Tuning a nanobody against a helical surface of a DUF4180 domain protein

A binder for this site has to satisfy two kinds of chemistry at once. Most of the surface is helical and nonpolar: leucine, methionine and alanine side chains, a tyrosine ring, and a pair of glycines that offer almost no side chain to hold. At its edge lies a loop with an acidic residue, which calls for charge rather than grease. The target is a DUF4180 domain-containing protein from the bacterium Sphingobacterium thalpophilum, and the binder is a nanobody, a single antibody domain that makes contact through three loops, CDR1 to CDR3. The structures here are computer models, and the binding outcomes are estimates calculated from predicted interfaces; nothing has been measured in a laboratory.

Target sequence: MKIDILKLNDEHIAEVSGDGILLKDLEDGLQIMADCGGVQAYKAILYQENISPDFFELKTRLAGDILQKYTLYDFDIAIVGDFERYNSKSLNDFIFESNKRKKINFVATRDEAIRKLTRS
Starting nanobody sequence: QVQLVESGGGLVQPGGSLRLSCAASRSFSPLDIVGWYRQAPGKERESVASHGLFGREKYADSVKGRFTISRDNAKNTVYLQMNSLKPEDTAVYYCTTLEFYSTEFSWGQGTQVTVSS

Folding the sequences together gives this model.
Amino acid sequence: MKIDILKLNDEHIAEVSGDGILLKDLEDGLQIMADCGGVQAYKAILYQENISPDFFELKTRLAGDILQKYTLYDFDIAIVGDFERYNSKSLNDFIFESNKRKKINFVATRDEAIRKLTRS
Amino acid sequence: QVQLVESGGGLVQPGGSLRLSCAASRSFSPLDIVGWYRQAPGKERESVASHGLFGREKYADSVKGRFTISRDNAKNTVYLQMNSLKPEDTAVYYCTTLEFYSTEFSWGQGTQVTVSS
Repeated sequence: MKIDILKLNDEHIAEVSGDGILLKDLEDGLQIMADCGGVQAYKAILYQENISPDFFELKTRLAGDILQKYTLYDFDIAIVGDFERYNSKSLNDFIFESNKRKKINFVATRDEAIRKLTRS
Repeated sequence: QVQLVESGGGLVQPGGSLRLSCAASRSFSPLDIVGWYRQAPGKERESVASHGLFGREKYADSVKGRFTISRDNAKNTVYLQMNSLKPEDTAVYYCTTLEFYSTEFSWGQGTQVTVSS
């Protein structure tokens, strides 16, 4: 797992990347937040290719459990990926509702991720 | 579980100050959430001030600039300094903590703050 820090307008945004799946379960989700917080980043960019497909299967509750913790810790994220490839109405509704808030964002590009995380 | 004991509440005039204390039965981890919630009669419990990951401070908008959270790690104690108190600050104030891997908050019994009518 690699964490690159973007310093924008006195904000630290952690860009989390690496080879393969970095987020498989709740413990991985918490560890990512702890590692970012350790370098004073409370906003992070994640990439869909580094996240287990189980996250996008709402019946596993993986997404819900992780994002509840992130909300409690005021840890804002943006997930960069292609979310149109999913044919689940419940997932699409979840993404639509999540994107109305500044806390958890599903976006198509890195630039959009940065814009969402730096809006006050 | 961790035991939390609040003190320092009471009756104060508008514009006055109070300092709340919360003594814990154990030391706090940098990964724990530690903070203060309040509940006024007929309202839901709301967050007031907290230390999150590595002591990141967060305040409710209604108390920014007036309240300050702090801690004394040697005494396992968290404080809430409340200045420029207003009648709408009247509530029971609770000390709380969430251990990083826990799913449930630990709560103190609360201390009453009343800003005089």

Residues are numbered sequentially along each chain. In the starting model, Leu31 and Ile33 of CDR1 meet the target's Ala34, Leu72 and Tyr73. In CDR2, Leu53 and Phe54 cover Met33, Tyr42 and the glycines Gly37 and Gly38, while Arg56 and Lys58 form salt bridges with the target's Asp74. In CDR3, Phe100 sits among Leu30, Met33, Ala34 and Tyr73, Tyr101 rests on Leu30, and Phe105 on Leu72. This design is the first current lead, and each variant is compared with the lead of its moment.

The first variant carries Phe54→Gly in CDR2. Phe54 lies against the target's Gly37 and Gly38. The variant is expected to be a weaker binder, and the lead stays. The model finds no reliable placement for it, so there are no new contacts to read. A likely reason is that glycine has no side chain to replace the nonpolar surface of the ring.

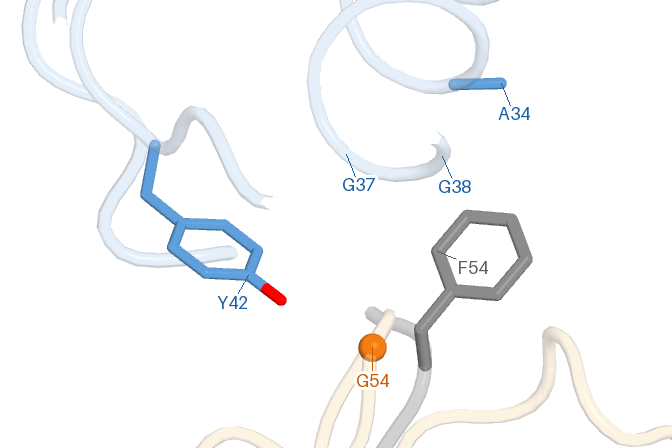
Phe54→Gly laid onto the earlier design's pose, with the old side chain in gray, the new residue in orange and the target's Ala34, Gly37, Gly38 and Tyr42 in blue. In every panel, a dashed line is a polar contact in that particular model; the text counts only contacts that most of the models share.

The next substitution is Leu98→Tyr, in CDR3. Leu98 only grazes the target's Lys69, Leu72 and Tyr73. By the model, this variant is less likely to bind than the lead, which is kept. Its pose is uncertain, and contacts this slight do not explain the loss.

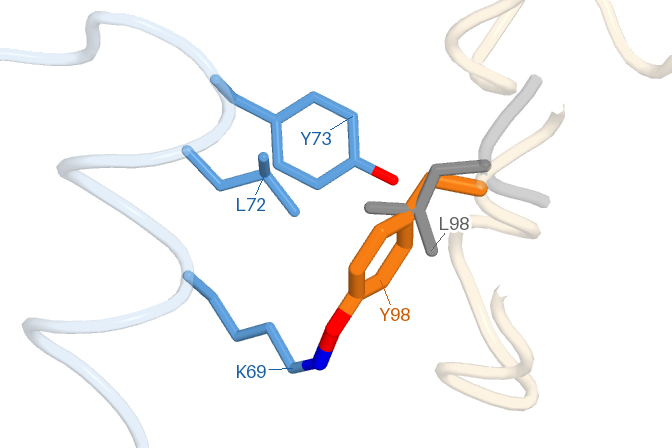
Leu98→Tyr near the target's Lys69, Leu72 and Tyr73.

In CDR1, Asp32→Leu replaces an acidic side chain with a nonpolar one. Asp32 has only a marginal contact with the target's Tyr73. The variant is inferior by the score and is set aside. The model does not place it with confidence, and the old contact is too small to account for the result.

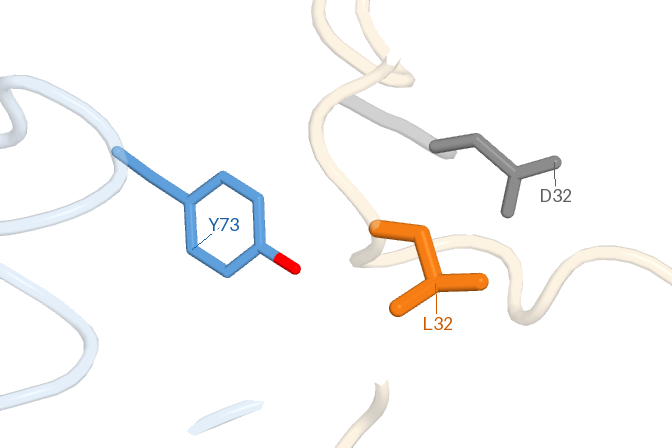
Asp32→Leu beside the target's Tyr73.

Arg56→Phe changes a charged CDR2 residue into an aromatic one. Arg56 lies on the target's Tyr42, and its side chain makes both a hydrogen bond to the backbone of Asp74 and a salt bridge with that residue. The variant is predicted to bind more weakly, so arginine remains. No dependable pose emerges, but phenylalanine has no positive charge to pair with Asp74, which probably matters.

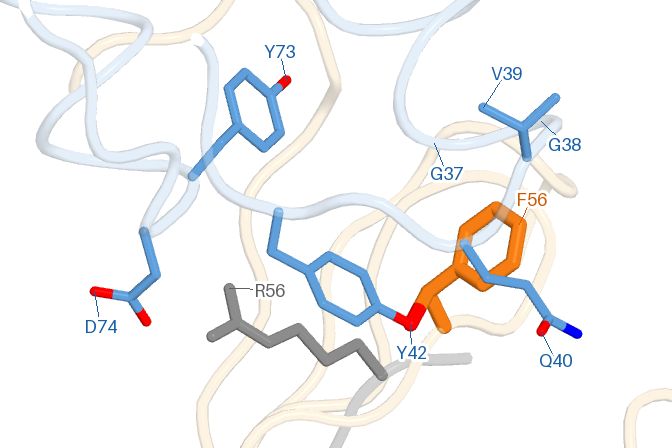
Arg56→Phe with the target's Gly37, Gly38, Val39, Gln40, Tyr42, Tyr73 and Asp74.

Leu31→Met/Tyr101→Phe changes CDR1 and CDR3 together. Leu31 rests on the target's Ala34 and hydrogen-bonds through its own backbone to Tyr73; Tyr101 rests on Leu30. The variant is expected to be a stronger binder and becomes the current lead, with both substitutions carried forward. Met31 still covers Ala34, though its backbone bond to Tyr73 is no longer seen, and Phe101 still covers Leu30. Losing a polar hydroxyl next to a leucine may help, but the pair was not separated, so neither substitution can claim the gain.

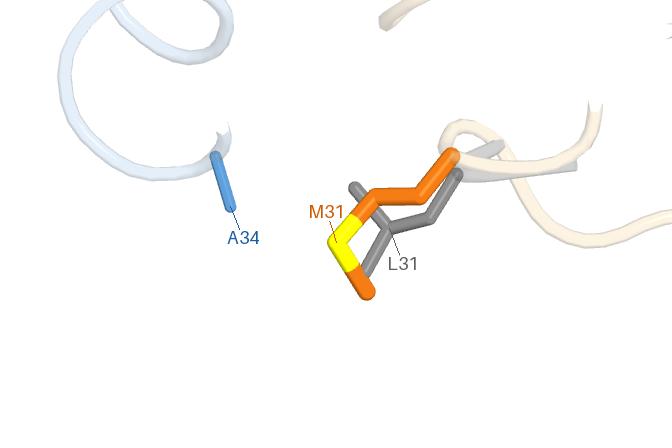
Leu31→Met beside the target's Ala34.

Phe54→Tyr adds a hydroxyl to the CDR2 ring. In the current lead, Phe54 touches the target's Ala34, Gly37 and Gly38. This substitution is expected to reduce affinity by a large margin, and phenylalanine stays. The model gives no trustworthy pose for the tyrosine. One possibility is that the added polar group finds no partner in this setting.

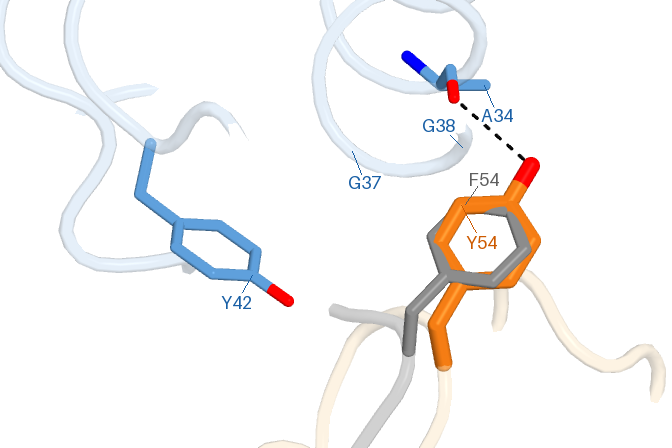
Phe54→Tyr near the target's Ala34, Gly37, Gly38 and Tyr42.

With Met31→Phe, a flexible CDR1 side chain gives way to a rigid aromatic ring. Met31 covers the target's Ala34. The variant is predicted to bind more weakly than the lead, which keeps its methionine. Its position is unresolved; the bulk of the ring may suit this spot less well than a slimmer chain.

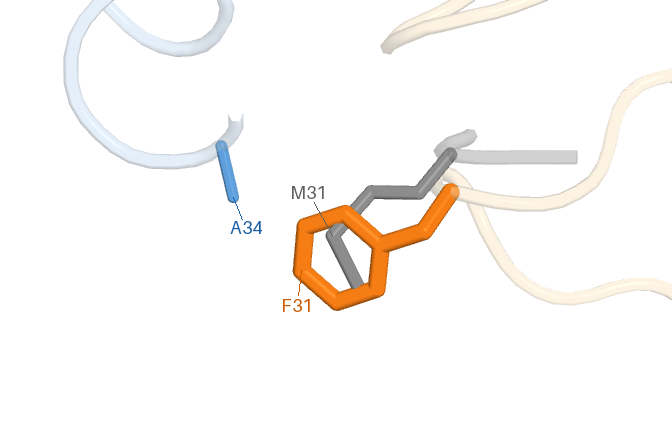
Met31→Phe beside the target's Ala34.

Arg56→Gln keeps a polar side chain in CDR2 but removes its charge. Arg56 still lies on the target's Tyr42 and binds Asp74 through a hydrogen bond and a salt bridge. The variant is far less likely to bind, by the model, and is not adopted. There is no confident placement to inspect. Glutamine can hydrogen-bond but cannot form a salt bridge, so the missing charge is again the likely cause.

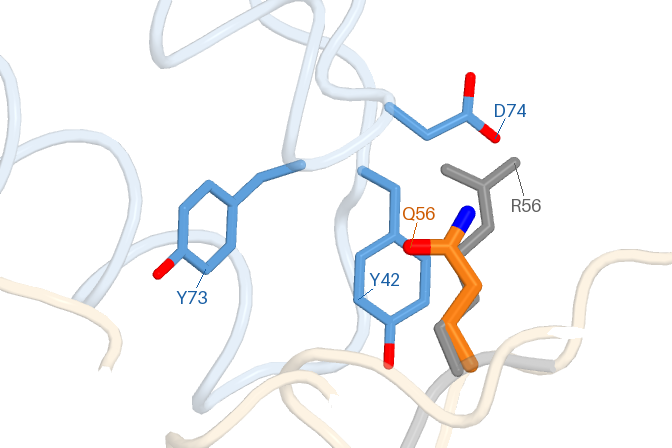
Arg56→Gln laid onto the earlier design's pose, with the target's Tyr42, Tyr73 and Asp74.

Phe54→Trp/Phe100→Tyr alters an aromatic residue in each of CDR2 and CDR3. Phe54 touches the target's Ala34, Gly37 and Gly38. Phe100 packs among Leu30, Met33, Ala34 and Tyr73, and its backbone hydrogen-bonds to Lys69. The double variant is far inferior by the score, and the lead is unchanged. Neither new side chain is placed reliably. A larger ring at 54 and a polar hydroxyl in the nonpolar pocket around 100 could each do harm, but this test cannot tell them apart.

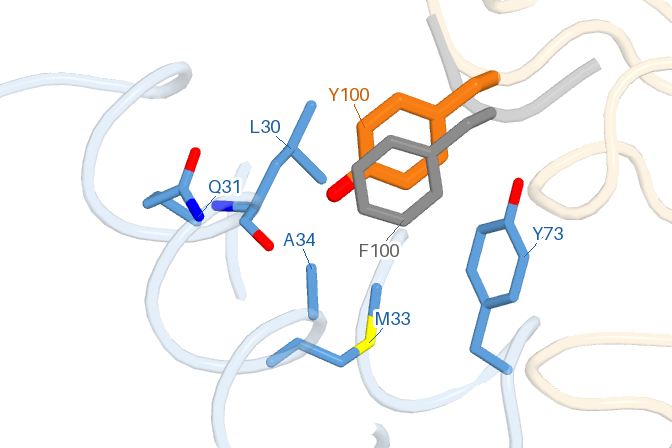
Phe100→Tyr with the target's Leu30, Gln31, Met33, Ala34 and Tyr73.

Gly52→Leu places a nonpolar side chain in CDR2 where there was none. Gly52 has no lasting contact with the target. The variant is predicted to bind much more tightly and becomes the current lead, carrying Leu52 forward. Leu52 now packs on the target's Tyr73, and Arg56 gains packing on Asp74. There are small costs: Leu53 loses its touch on Gly37, Phe54 loses Ala34, and Lys58 comes near the target's Lys103, a like charge. The new nonpolar contact with the tyrosine ring is the plainest explanation for the gain.

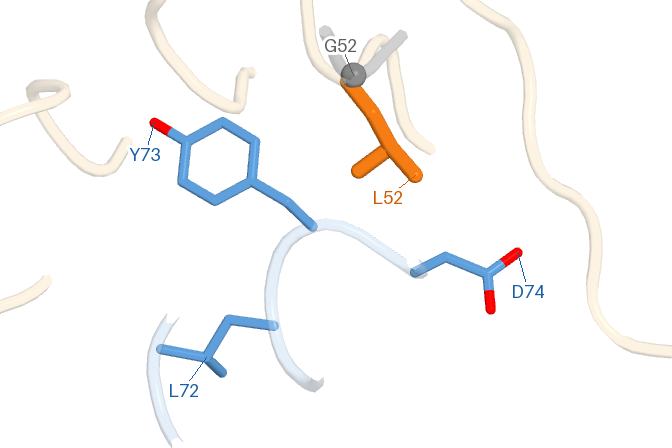
Gly52→Leu near the target's Leu72, Tyr73 and Asp74.

Leu53→Val shortens the neighboring CDR2 side chain. Leu53 packs on the target's Met33 and Tyr73. The variant is expected to be a much weaker binder, and leucine is retained. The model cannot settle its pose. Valine is smaller, so it probably covers less of this nonpolar surface.

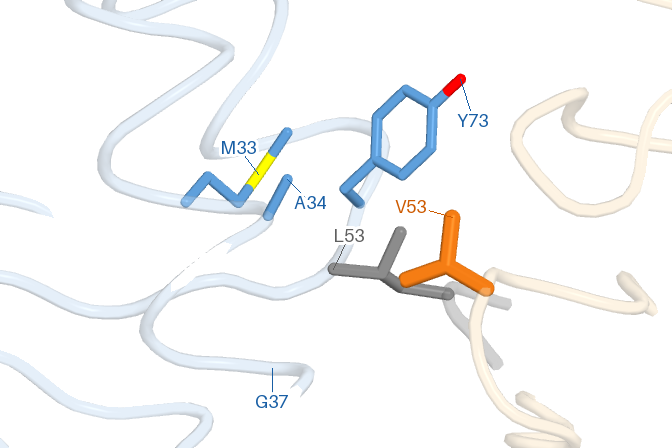
Leu53→Val with the target's Met33, Ala34, Gly37 and Tyr73.

Leu98→Ile/Phe105→Val makes two changes in CDR3. Leu98 just brushes the target's Lys69, Leu72 and Tyr73, while Phe105 packs on Leu72. Together they are expected to reduce affinity greatly, and the lead stands. Neither replacement has a reliable pose. Valine offers Leu72 less surface than phenylalanine does, which may contribute, but the two effects were not separated.

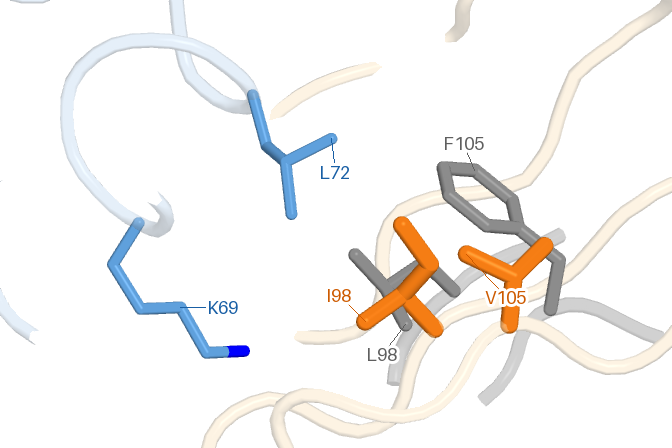
Leu98→Ile and Phe105→Val near the target's Lys69 and Leu72.

Leu53→Ile keeps the size of the CDR2 side chain and changes only its branching. Leu53 packs on the target's Met33 and Tyr73. By the score the variant is far inferior, so leucine stays. This time the contacts are readable: Ile53 holds Tyr73 but loses Met33. Elsewhere, Phe54 regains Ala34 and Phe101 reaches Glu27, while Lys58 moves away from Lys103 but also gives up its salt bridge with Asp74. The loss of both a nonpolar contact and a charge pair fits the poor result.

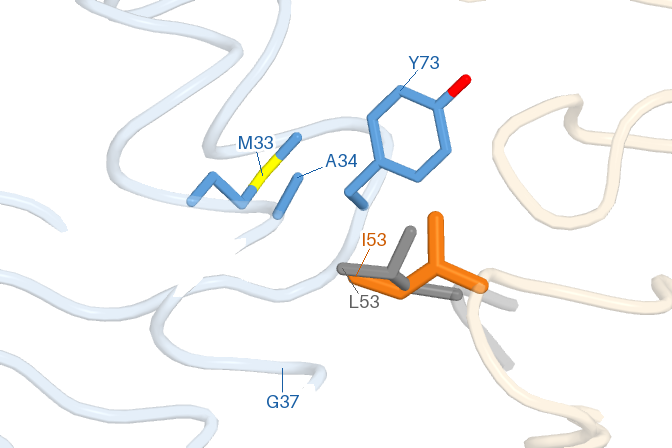
Leu53→Ile with the target's Met33, Ala34, Gly37 and Tyr73.

Ile33→Leu/Phe100→Tyr joins a CDR1 change to one in CDR3. Ile33 packs on the target's Leu72 and Tyr73; Phe100 fills the pocket of Leu30, Met33, Ala34 and Tyr73, with its backbone bonded to Lys69. The variant is predicted to bind far more weakly, and neither substitution is kept. No secure pose is available. The tyrosine's hydroxyl may be unwelcome among nonpolar side chains, though the change at 33 could share the blame.

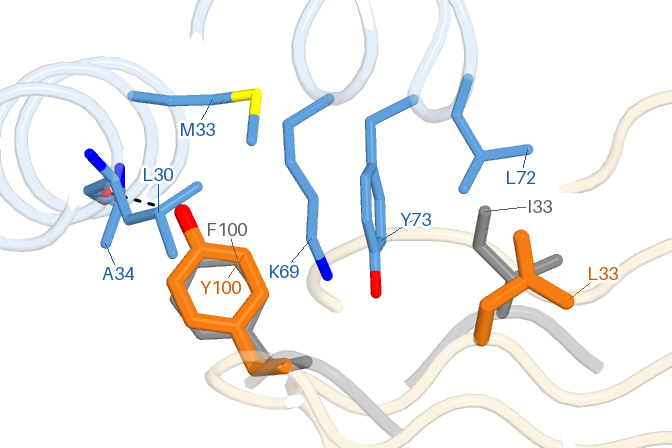
Phe100→Tyr and Ile33→Leu with the target's Leu30, Met33, Ala34, Lys69, Leu72 and Tyr73.

Glu99→Gln removes a negative charge from CDR3. Glu99 makes only faint contact with the target's Lys69 and Tyr73. The model expects essentially the same binding as before, and the lead keeps its glutamate. Gln99 has the same faint contacts, which suggests that the charge does little work here.

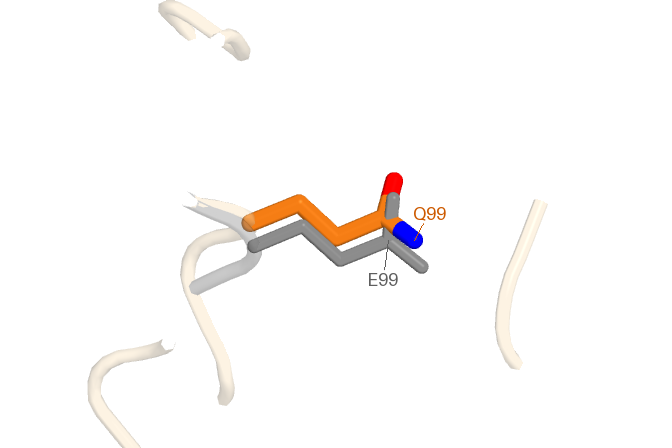
Glu99→Gln, with no target residue close enough to be drawn.

Ile33→Phe/Arg56→Phe puts aromatic rings into CDR1 and CDR2. Ile33 packs on the target's Leu72 and Tyr73. Arg56 lies on Tyr42 and Asp74, and its side chain holds Asp74 by a hydrogen bond and a salt bridge. The pair is much less likely to bind, by the model, and the lead is unchanged. Neither ring is placed with confidence. Loss of the arginine's charge is a probable factor, while the part played by position 33 remains unknown.

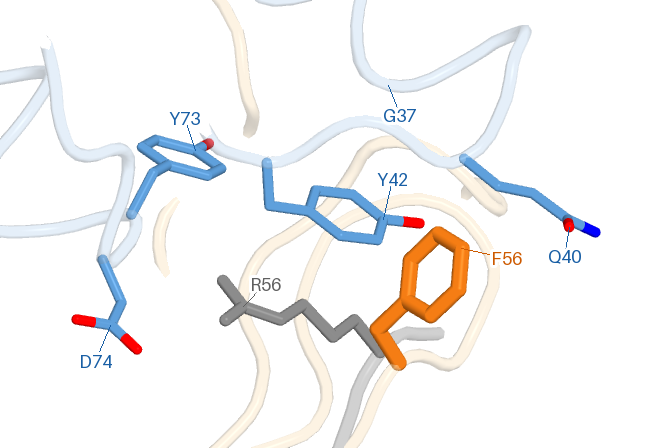
Arg56→Phe laid onto the earlier design's pose, with the target's Gly37, Gln40, Tyr42, Tyr73 and Asp74.

Phe54→Tyr returns, now in a lead that contains Leu52. Here Phe54 packs on the target's Gly37 and Gly38. The variant is expected to bind more strongly and becomes the current lead, with Tyr54 carried forward. Tyr54 keeps both glycine contacts, and its side chain adds a hydrogen bond to the backbone of Ala34. The hydroxyl now has a partner, which may be why a substitution that fared badly before succeeds in this setting.

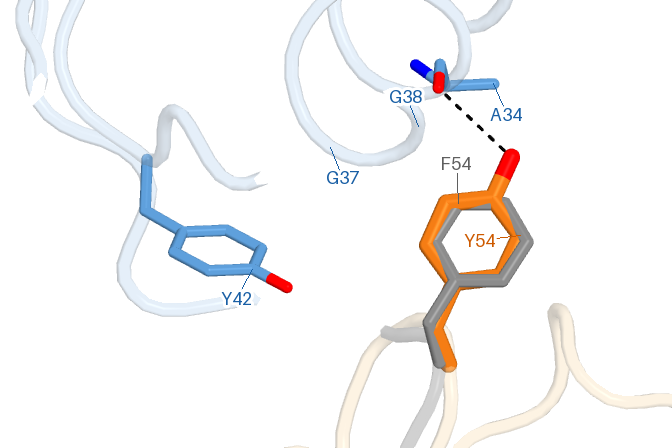
Phe54→Tyr with the target's Ala34, Gly37, Gly38 and Tyr42.

This last lead is the best design overall, and it is predicted to bind far more tightly than the starting nanobody. It carries Leu31→Met, Gly52→Leu, Phe54→Tyr and Tyr101→Phe. In its model, the backbone of Met31 again hydrogen-bonds to the target's Tyr73.

Final nanobody sequence: QVQLVESGGGLVQPGGSLRLSCAASRSFSPMDIVGWYRQAPGKERESVASHLLYGREKYADSVKGRFTISRDNAKNTVYLQMNSLKPEDTAVYYCTTLEFFSTEFSWGQGTQVTVSS

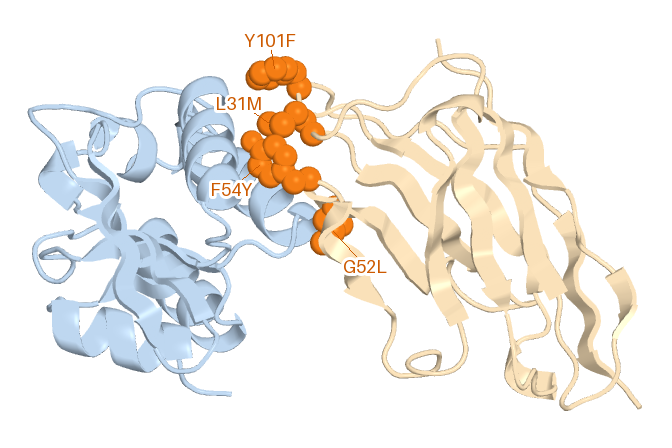
The whole final complex, with the target in pale blue, the binder in pale orange and the side chains that differ from the start as orange spheres.

Taken together, the predictions favor a binder that lays nonpolar side chains along the helices and keeps positive charge at the edge. Position 56 gives the clearest lesson: arginine pairs with the target's Asp74, and neither an aromatic nor a neutral polar replacement is favored. Lys58 supports the same acidic residue. Position 53 favors leucine, since both valine and isoleucine score far worse. Position 52 favors leucine over glycine, adding cover on Tyr73.

Position 54 wants an aromatic ring over Gly37 and Gly38, but which ring depends on its surroundings: tyrosine is favored only once Leu52 is present. At position 31, methionine is preferred to phenylalanine, while its advantage over leucine was seen only alongside Phe101. Phe100 appears to suit its nonpolar pocket, and Ile33 and Phe105 their places near Leu72, but changes at these three were tried only in combination, so their separate importance is uncertain.

What the predictions advise against is removing the charge that faces Asp74, trimming or reshaping Leu53, or adding a polar group where it may lack a partner. Light contact is no guarantee of freedom either: Glu99 tolerates a change, whereas replacing Asp32 or Leu98 is predicted to cost binding for reasons the contacts do not show.